# Mutational analysis of a minibinder designed against a RelE/ParE family toxin

The target was a type II toxin-antitoxin system RelE/ParE family toxin from Bacillota.

Target sequence: MRVQWRSSAIKSLLELDNWRASLELPSIAGYLKNTIHSYFEQQDFSVYIPGRHVLIRNLPVDLRMVLISVGKSDPYKVFYRIVDNSIEIFLIRHPNQRPL

Starting minibinder: SMSRDELFAGAAAGDKEALTALYEELKKLTREEQVAETRRLFKAAGGKSNSEKLAAAKLLGALDNGDPDNPIPSEKTMNAYLDIIASN

Predicted starting complex, target first:
Amino acid sequence: MRVQWRSSAIKSLLELDNWRASLELPSIAGYLKNTIHSYFEQQDFSVYIPGRHVLIRNLPVDLRMVLISVGKSDPYKVFYRIVDNSIEIFLIRHPNQRPL
Amino acid sequence: SMSRDELFAGAAAGDKEALTALYEELKKLTREEQVAETRRLFKAAGGKSNSEKLAAAKLLGALDNGDPDNPIPSEKTMNAYLDIIASN
């Protein structure tokens, strides 16, 4: 399936890097983008759909959340849905970022 | 009429009409030229703020899917975009 980055996901990726910069950590946007694409490319959606359903205010009701690790760090929360045989990514969060 | 640089600043400020107008100007260019012009516009605007970074993503996404009202970049476009914002 094709992975599609909604503007909300891109915005959250930029906010994530700003949060990391405030902690004097290097950018992770490139690594995280590659890891997310690899994760979804490895999935067989005819077998099962990964993640759990979540409800987030002002976002679609059919979102799922998966945990995706980059290196040895705590996993990132990636919020997505399947539309027209595409993976739409809406939001990316680190568990230590402030709540939505 | 507004210059491309003025349109990009408007797009960064959230002006959807500025984004659409900039898309209409650039859609006639080759993909290579679109990426190069987006890089130039981003750098000329300052190349630092999240609003400028997001405007560059929306512009390349609109050029990719033909829809400035709902821009969605492909993976190739995400690669080009991340290269643009990292190289400022």

All structures and outcomes described here are computed predictions, with no affinity measurements behind them.

## Variant 1

The starting design served as the first template, and three binder residues were mutated: Asn50 to Met, Met78 to Arg and Leu82 to Met. Asn50, in helix 4, had hydrogen-bonded to target Asn18. In helix 5, Met78 had packed against target Trp5, Ile10 and Lys33, and Leu82 against target Ala29 and Lys33.

The variant ranked far worse and was discarded. No reliable complex could be modelled. Arg78 may have brought a positive charge into a largely nonpolar site beside target Lys33, although its effect could not be separated from the others.

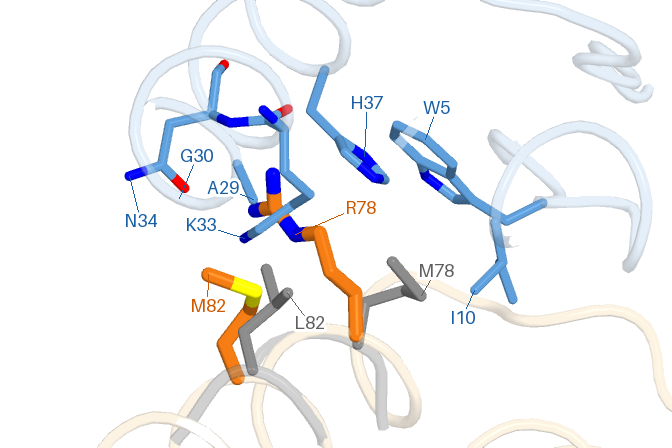
Met78 to Arg and Leu82 to Met, overlaid on the template pose near target Trp5, Ile10, Ala29 and Lys33, with old side chains in gray, new ones in orange and target residues in blue. The close-ups each come from a single predicted structure, whose polar contacts are dashed; only those that persist from model to model count as bonds in the text.

## Variant 2

Ala57 was changed to Leu and Asn70 to Ala. Ala57, in helix 4, had rested against target Ile10, while the loop residue Asn70 had only grazed target Arg6.

The pair was predicted to be severely damaging, and the template was retained. The binder's placement became uncertain. Since alanine already reached target Ile10, there may have been no room for leucine.

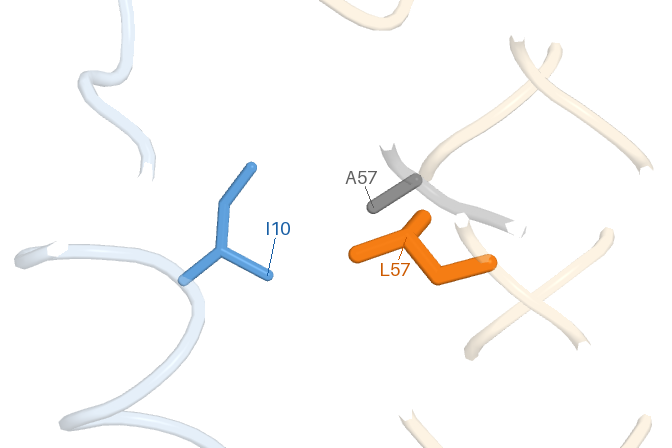
Ala57 to Leu beside target Ile10.

## Variant 3

This variant combined Lys53 to Leu, Pro71 to Phe and Glu75 to Asp. Lys53, in helix 4, had lain against target Leu14, and loop residue Pro71 had brushed target Ser7. Glu75, in helix 5, had formed a salt bridge with target Lys33 and had both packed against and hydrogen-bonded to target His37.

Binding was predicted to weaken greatly, so none of these mutations was kept. No dependable pose emerged. The shorter aspartate may have fallen short of its partners, or losing proline may have loosened the loop.

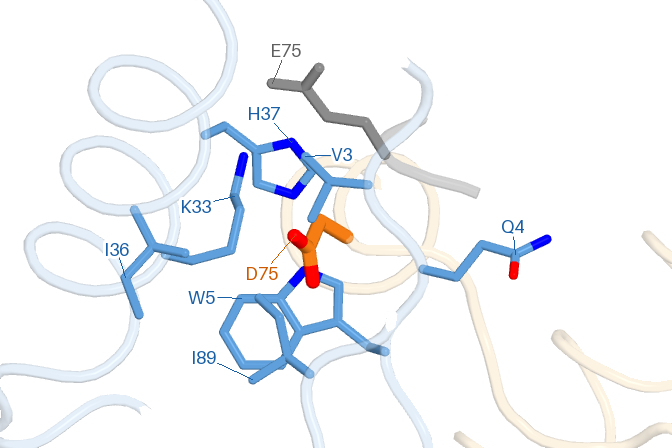
Glu75 to Asp, overlaid on the template pose near target Trp5, Lys33 and His37.

## Variant 4

Two mutations were made in helix 5, Asn79 to Gly and Ile85 to Phe. Asn79 had hydrogen-bonded to target Lys33, and Ile85 had made marginal contact with target Leu14.

This design ranked far below the template and was dropped. Its binding mode could not be assigned. Glycine cannot form a side-chain hydrogen bond and tends to destabilize helices, but the bulk of Phe85 could also have contributed.

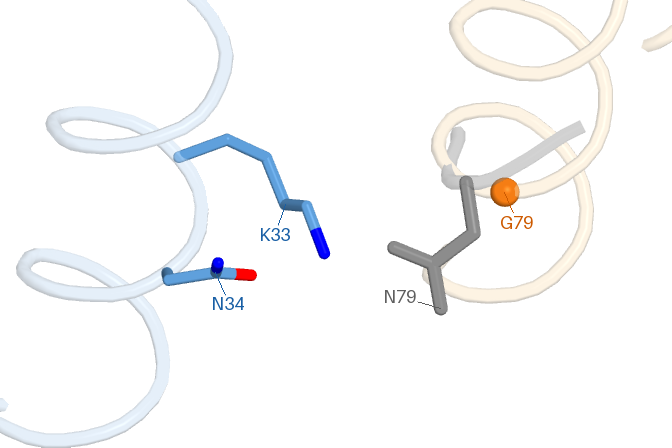
Asn79 to Gly, overlaid on the template pose near target Lys33 and Asn34.

## Variant 5

Adjacent helix 5 residues were mutated, Tyr81 to Leu and Leu82 to Phe. Tyr81 had packed against target Ile10, and Leu82 against target Ala29 and Lys33.

The variant ranked better and became the template. Phe82 kept the leucine's contacts and also reached target Leu13 and Gly30, whereas Leu81 had no persistent contact. Elsewhere, binder Glu75 lost both its salt bridge and its unfavorable proximity to target Glu41, and binder Asn50 shifted from target Asn18 to Leu14. The ring probably filled the space beside the small target residues Ala29 and Gly30 more completely, though it was not tested alone.

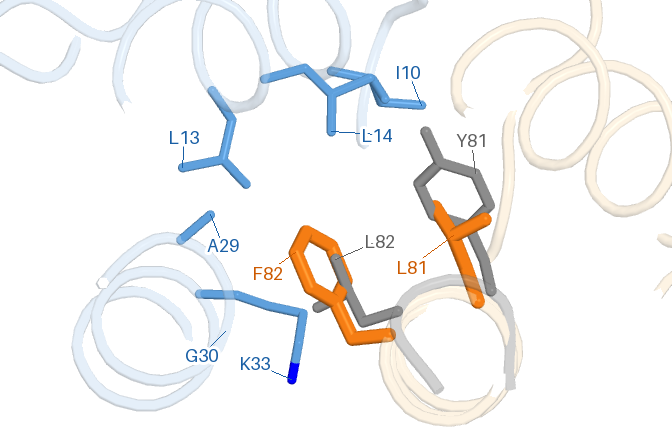
Leu82 to Phe and Tyr81 to Leu, with target Ile10, Leu13, Ala29, Gly30 and Lys33.

## Variant 6

The mutations were Asn50 to Gln, Pro73 to Ala and Leu81 to Tyr, the last restoring the original residue. Asn50 had packed against target Leu14 and hydrogen-bonded to its backbone. Pro73, in the loop before helix 5, had touched target Trp5 and Ile10, while Leu81 had lacked a stable partner.

Together they were predicted to be advantageous, and all were carried forward. Gln50 packed against and hydrogen-bonded to target Asn18, Tyr81 returned to target Ile10, and Ala73 formed a backbone-to-backbone hydrogen bond with target Trp5. In helix 4, binder Lys58 gained contact with target Ser7, and binder Leu54 lost target Ile10. Unlike proline, alanine has an amide hydrogen, which may have let the loop pair with the target strand. Any of the three mutations could have contributed.

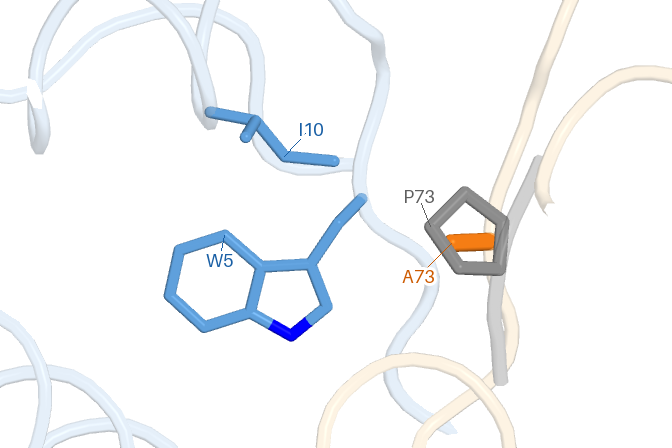
Pro73 to Ala beside target Trp5 and Ile10.

## Variant 7

Ala57 was replaced by Glu, Ala73 by Gln and Glu75 by Val. Ala57 had contacted target Ile10, Ala73 had bonded to the backbone of target Trp5, and Glu75 had packed against target His37.

A large loss of affinity was predicted, and the template stood. The model gave no trustworthy arrangement of the chains. Glu57 would have pressed a larger, charged group against hydrophobic target Ile10, and the β-branched Val75 is a modest helix former; either might have mattered.

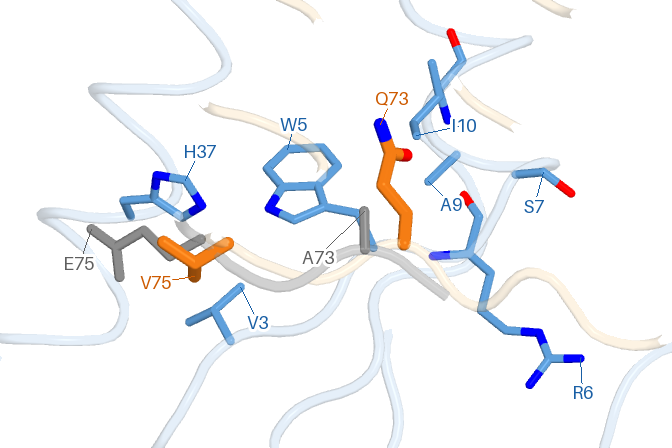
Ala73 to Gln and Glu75 to Val, overlaid on the template pose near target Trp5, Ile10 and His37.

## Variant 8

Gln50 was mutated to Ile and Glu75 to Tyr. Gln50 had packed against and hydrogen-bonded to target Asn18, and Glu75 had leaned on target His37.

These mutations were predicted to strengthen binding, and the variant became the template. Ile50 lay across target Leu14, Glu15 and Asn18. Tyr75 spanned target Lys33, Asn34 and His37 and hydrogen-bonded to Asn34. Both residues covered more helical target surface than their predecessors, which plausibly outweighed the lost bond at binder position 50.

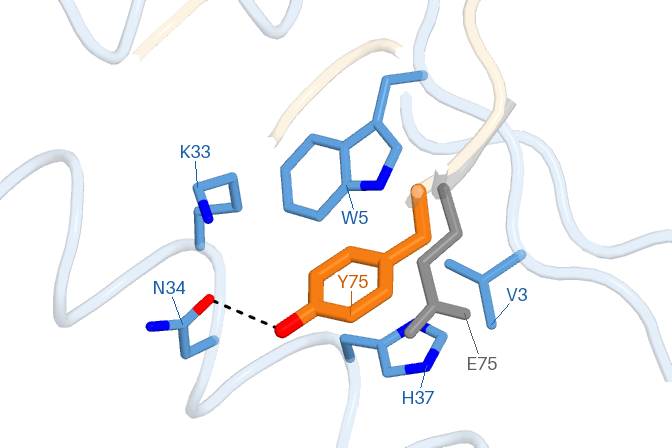
Glu75 to Tyr, with target Lys33, Asn34 and His37.

## Variant 9

Pro71 to Ala was paired with Phe82 to Asp. Pro71 had skimmed target Trp5, Arg6 and Ser7, while Phe82 had sat against target Leu13, Ala29, Gly30 and Lys33.

The result ranked far worse and was set aside. No convincing complex was obtained. Replacing the ring with a short carboxylate probably emptied a mostly nonpolar site and introduced a charge that was costly to bury, although a loop effect could not be excluded.

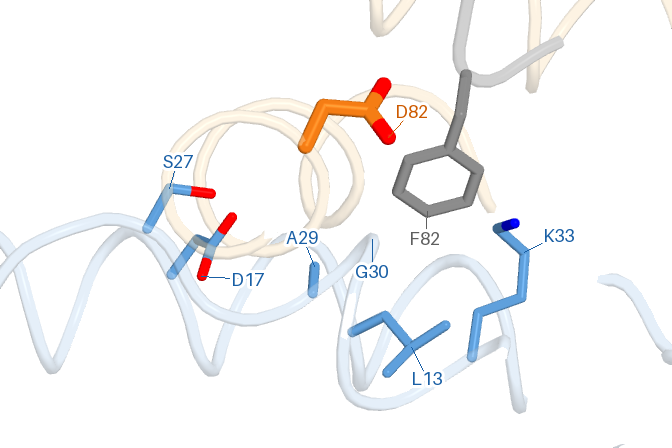
Phe82 to Asp, overlaid on the template pose near target Leu13, Ala29, Gly30 and Lys33.

## Variant 10

Leu54 was changed to Ile and Pro71 to Val. Leu54 had packed against target Lys11, and Pro71 had made only slight contact with target Trp5, Arg6 and Ser7.

The combination was predicted to be damaging and was not adopted. Ile54 touched target Ile10, Lys11 and Leu14, and Val71 grazed target Ser7. However, binder Ile50 lost target Asn18, and binder Lys58 lost target Ser7. β-Branching at position 54 may have shifted helix 4, so that wider local contact came at its neighbors' expense.

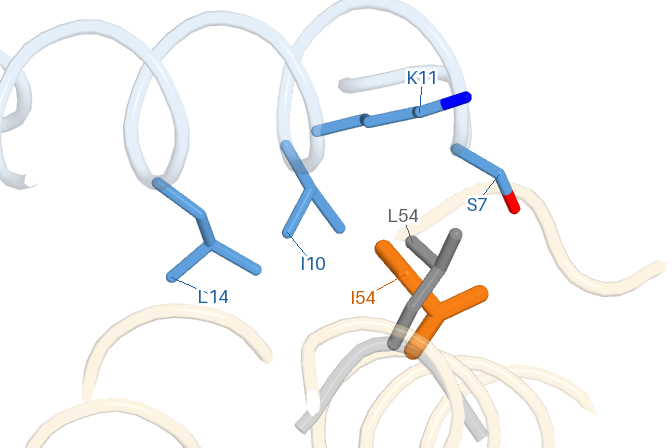
Leu54 to Ile among target Ser7, Ile10, Lys11 and Leu14.

## Variant 11

This variant carried Lys53 to Glu, Ala57 to Leu and Asn79 to Gly. Lys53 had packed against target Leu14 and Ala57 against target Ile10, and Asn79 had hydrogen-bonded to target Lys33.

Predicted binding weakened sharply, leaving the template in place. The binder had no well-defined position on the target. Leu57 and Gly79 had each appeared in an earlier unfavorable variant, consistent with crowding at target Ile10 and destabilization of binder helix 5, but neither was isolated.

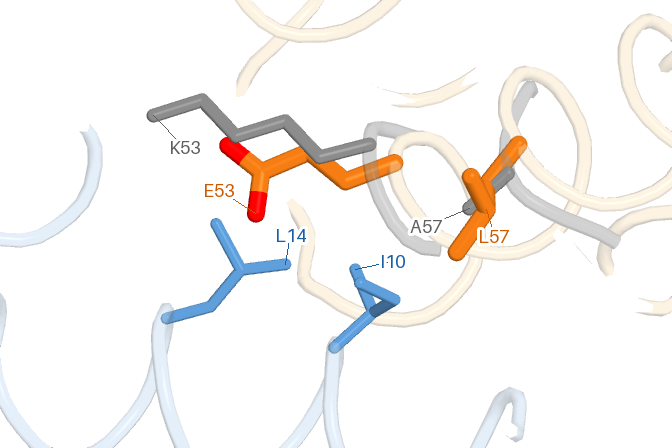
Lys53 to Glu and Ala57 to Leu beside target Ile10 and Leu14.

## Variant 12

Ala73 was mutated to Tyr and Tyr75 to Leu. Ala73 had supplied the backbone bond to target Trp5. Tyr75 had covered target Lys33, Asn34 and His37 and hydrogen-bonded to Asn34.

The variant ranked far worse and was not pursued. Tyr73 kept the backbone bond and packed against target Trp5, Arg6, Ser7 and Ile10, but Leu75 reached only target His37. Binder Lys58 lost target Ser7, and binder Phe82 lost target Gly30. Reduced coverage at position 75 was a likely cost, and the bulky Tyr73 may have wedged the partners slightly apart.

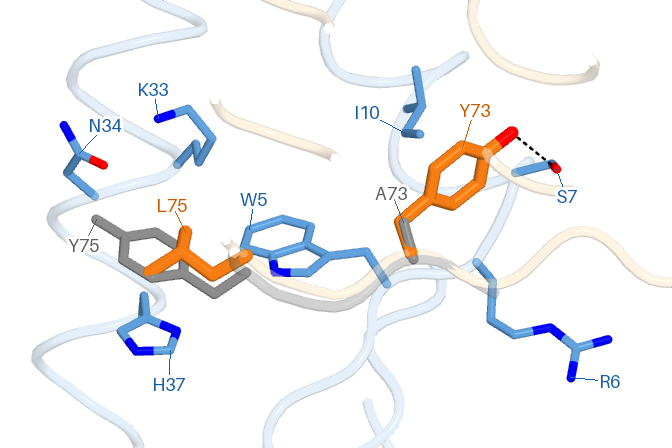
Ala73 to Tyr and Tyr75 to Leu, with target Trp5, Arg6, Ile10, Lys33, Asn34 and His37.

## Variant 13

The mutations were Lys58 to Glu and Tyr75 to Phe. Lys58 had packed against target Ser7, and Tyr75 had combined its packing on target Lys33, Asn34 and His37 with a hydrogen bond to Asn34.

Both were predicted to be tolerated together; the variant ranked about level with the template, which was retained. Glu58 only brushed target Ser7, and Phe75 preserved the packing without the hydrogen bond. Unless the effects cancelled, the ring mattered more than the hydroxyl, and Lys58 contributed little.

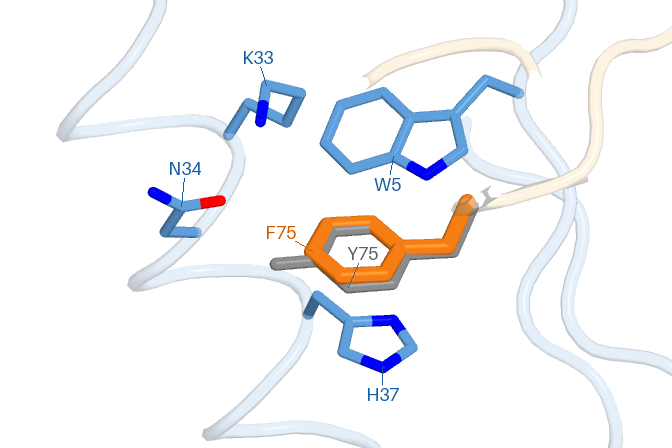
Tyr75 to Phe against target Lys33, Asn34 and His37.

## Variant 14

Ile50 was replaced by His, Asn70 by Trp and Met78 by Tyr. Ile50 had packed against target Leu14, Glu15 and Asn18, and Asn70 had hydrogen-bonded to target Arg6. Met78 had nestled among target Trp5, Ile10 and Lys33.

This set was predicted to be highly damaging and was rejected. The modelled docking was unreliable. A rigid tyrosine may not have fitted where flexible methionine did, although the other mutations also disturbed existing contacts.

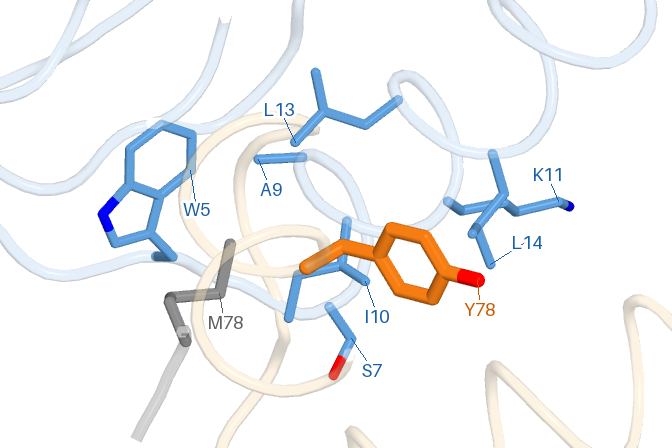
Met78 to Tyr, overlaid on the template pose near target Trp5, Ile10 and Leu13.

## Variant 15

Leu54 to Phe was combined with two loop mutations, Asn70 to Gln and Ser74 to His. Leu54 had contacted target Lys11, Asn70 had hydrogen-bonded to target Arg6, and Ser74 had lightly touched target Val3 and Trp5.

The design ranked far below the template, which remained unchanged. Phe54 packed against target Ser7 and Lys11, while binder Lys58 lost target Ser7. Gln70 merely grazed target Arg6, and His74 remained peripheral. The lost hydrogen bond and crowding by Phe54 may have contributed, but these modest changes did not fully explain so large a drop.

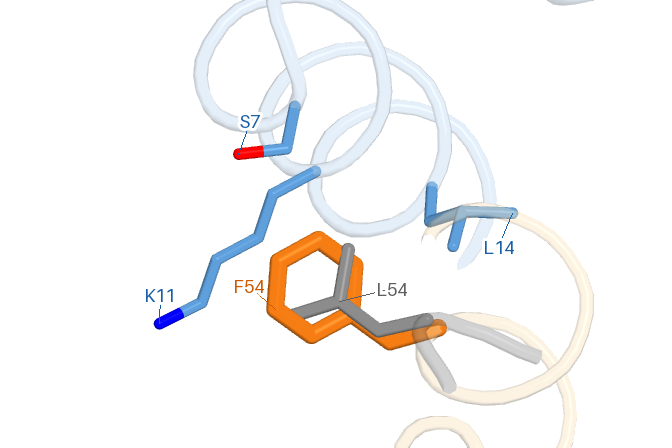
Leu54 to Phe, with target Ser7, Lys11 and Leu14.

## Variant 16

Binder Ala9 was mutated to Glu, Glu24 to Asn and Phe82 to Leu. Ala9, in helix 1, and Glu24, in helix 2, had made no lasting target contact. Phe82 had packed against target Leu13, Ala29, Gly30 and Lys33.

The variant was predicted to weaken binding and was not kept. Glu9 and Asn24 likewise had no stable partners. Leu82 retained only target Ala29 and Lys33, and binder Tyr75 lost its packing against target Asn34. This mirrored variant 5 and supported a preference for phenylalanine, although the other mutations could have affected the binder's fold.

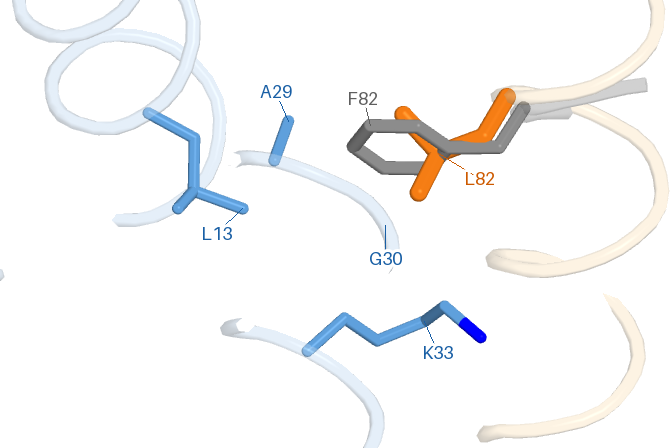
Phe82 to Leu, with target Leu13, Ala29, Gly30 and Lys33.

## Overall result and interface preferences

Variant 8 was the best design. It ranked far better than the start and had a confidently predicted interface. Its net mutations were Asn50 to Ile, Pro73 to Ala, Glu75 to Tyr and Leu82 to Phe.

Final minibinder: SMSRDELFAGAAAGDKEALTALYEELKKLTREEQVAETRRLFKAAGGKSISEKLAAAKLLGALDNGDPDNPIASYKTMNAYFDIIASN

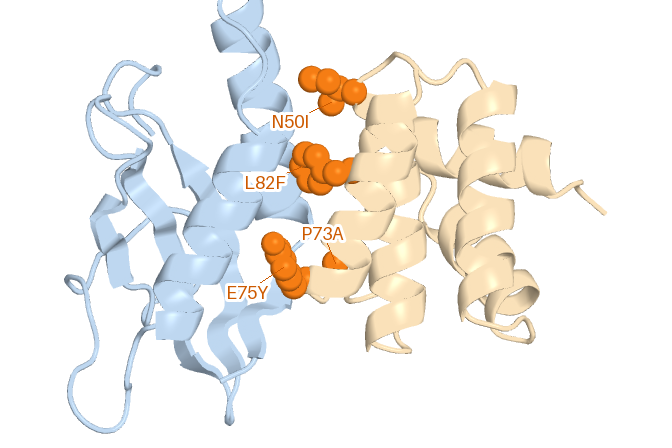
The final complex, with the target in pale blue, the binder in pale orange and side chains that differ from the start as orange spheres.

The predictions favored an interface carried by binder helices 4 and 5 and the loop between them, with preferences inferred from combined mutations. In helix 5, they favored Phe82 against target Leu13, Ala29, Gly30 and Lys33, and Tyr or Phe at position 75 across target Lys33, Asn34 and His37. Between these, flexible Met78 met target Trp5, Ile10 and Lys33, Asn79 hydrogen-bonded to target Lys33, and Tyr81 covered target Ile10.

In helix 4, the preferred design placed nonpolar Ile50 and the long side chain of Lys53 against target Leu14, Leu54 against target Lys11, and small Ala57 against target Ile10. In the loop, it used Asn70 to hydrogen-bond to target Arg6, Ile72 to pack against target Gln4 and Arg6, and Ala73 to pair with the backbone of target Trp5.

The predictions disfavored designs with larger residues at binder positions 57 or 73, a charge or ring at 78, glycine at 79, Ile or Phe at 54, or a replacement for Pro71. They also argued against exchanging the aromatic rings at 75 and 82 for smaller side chains. Added contacts at one position were not enough when contacts elsewhere were lost.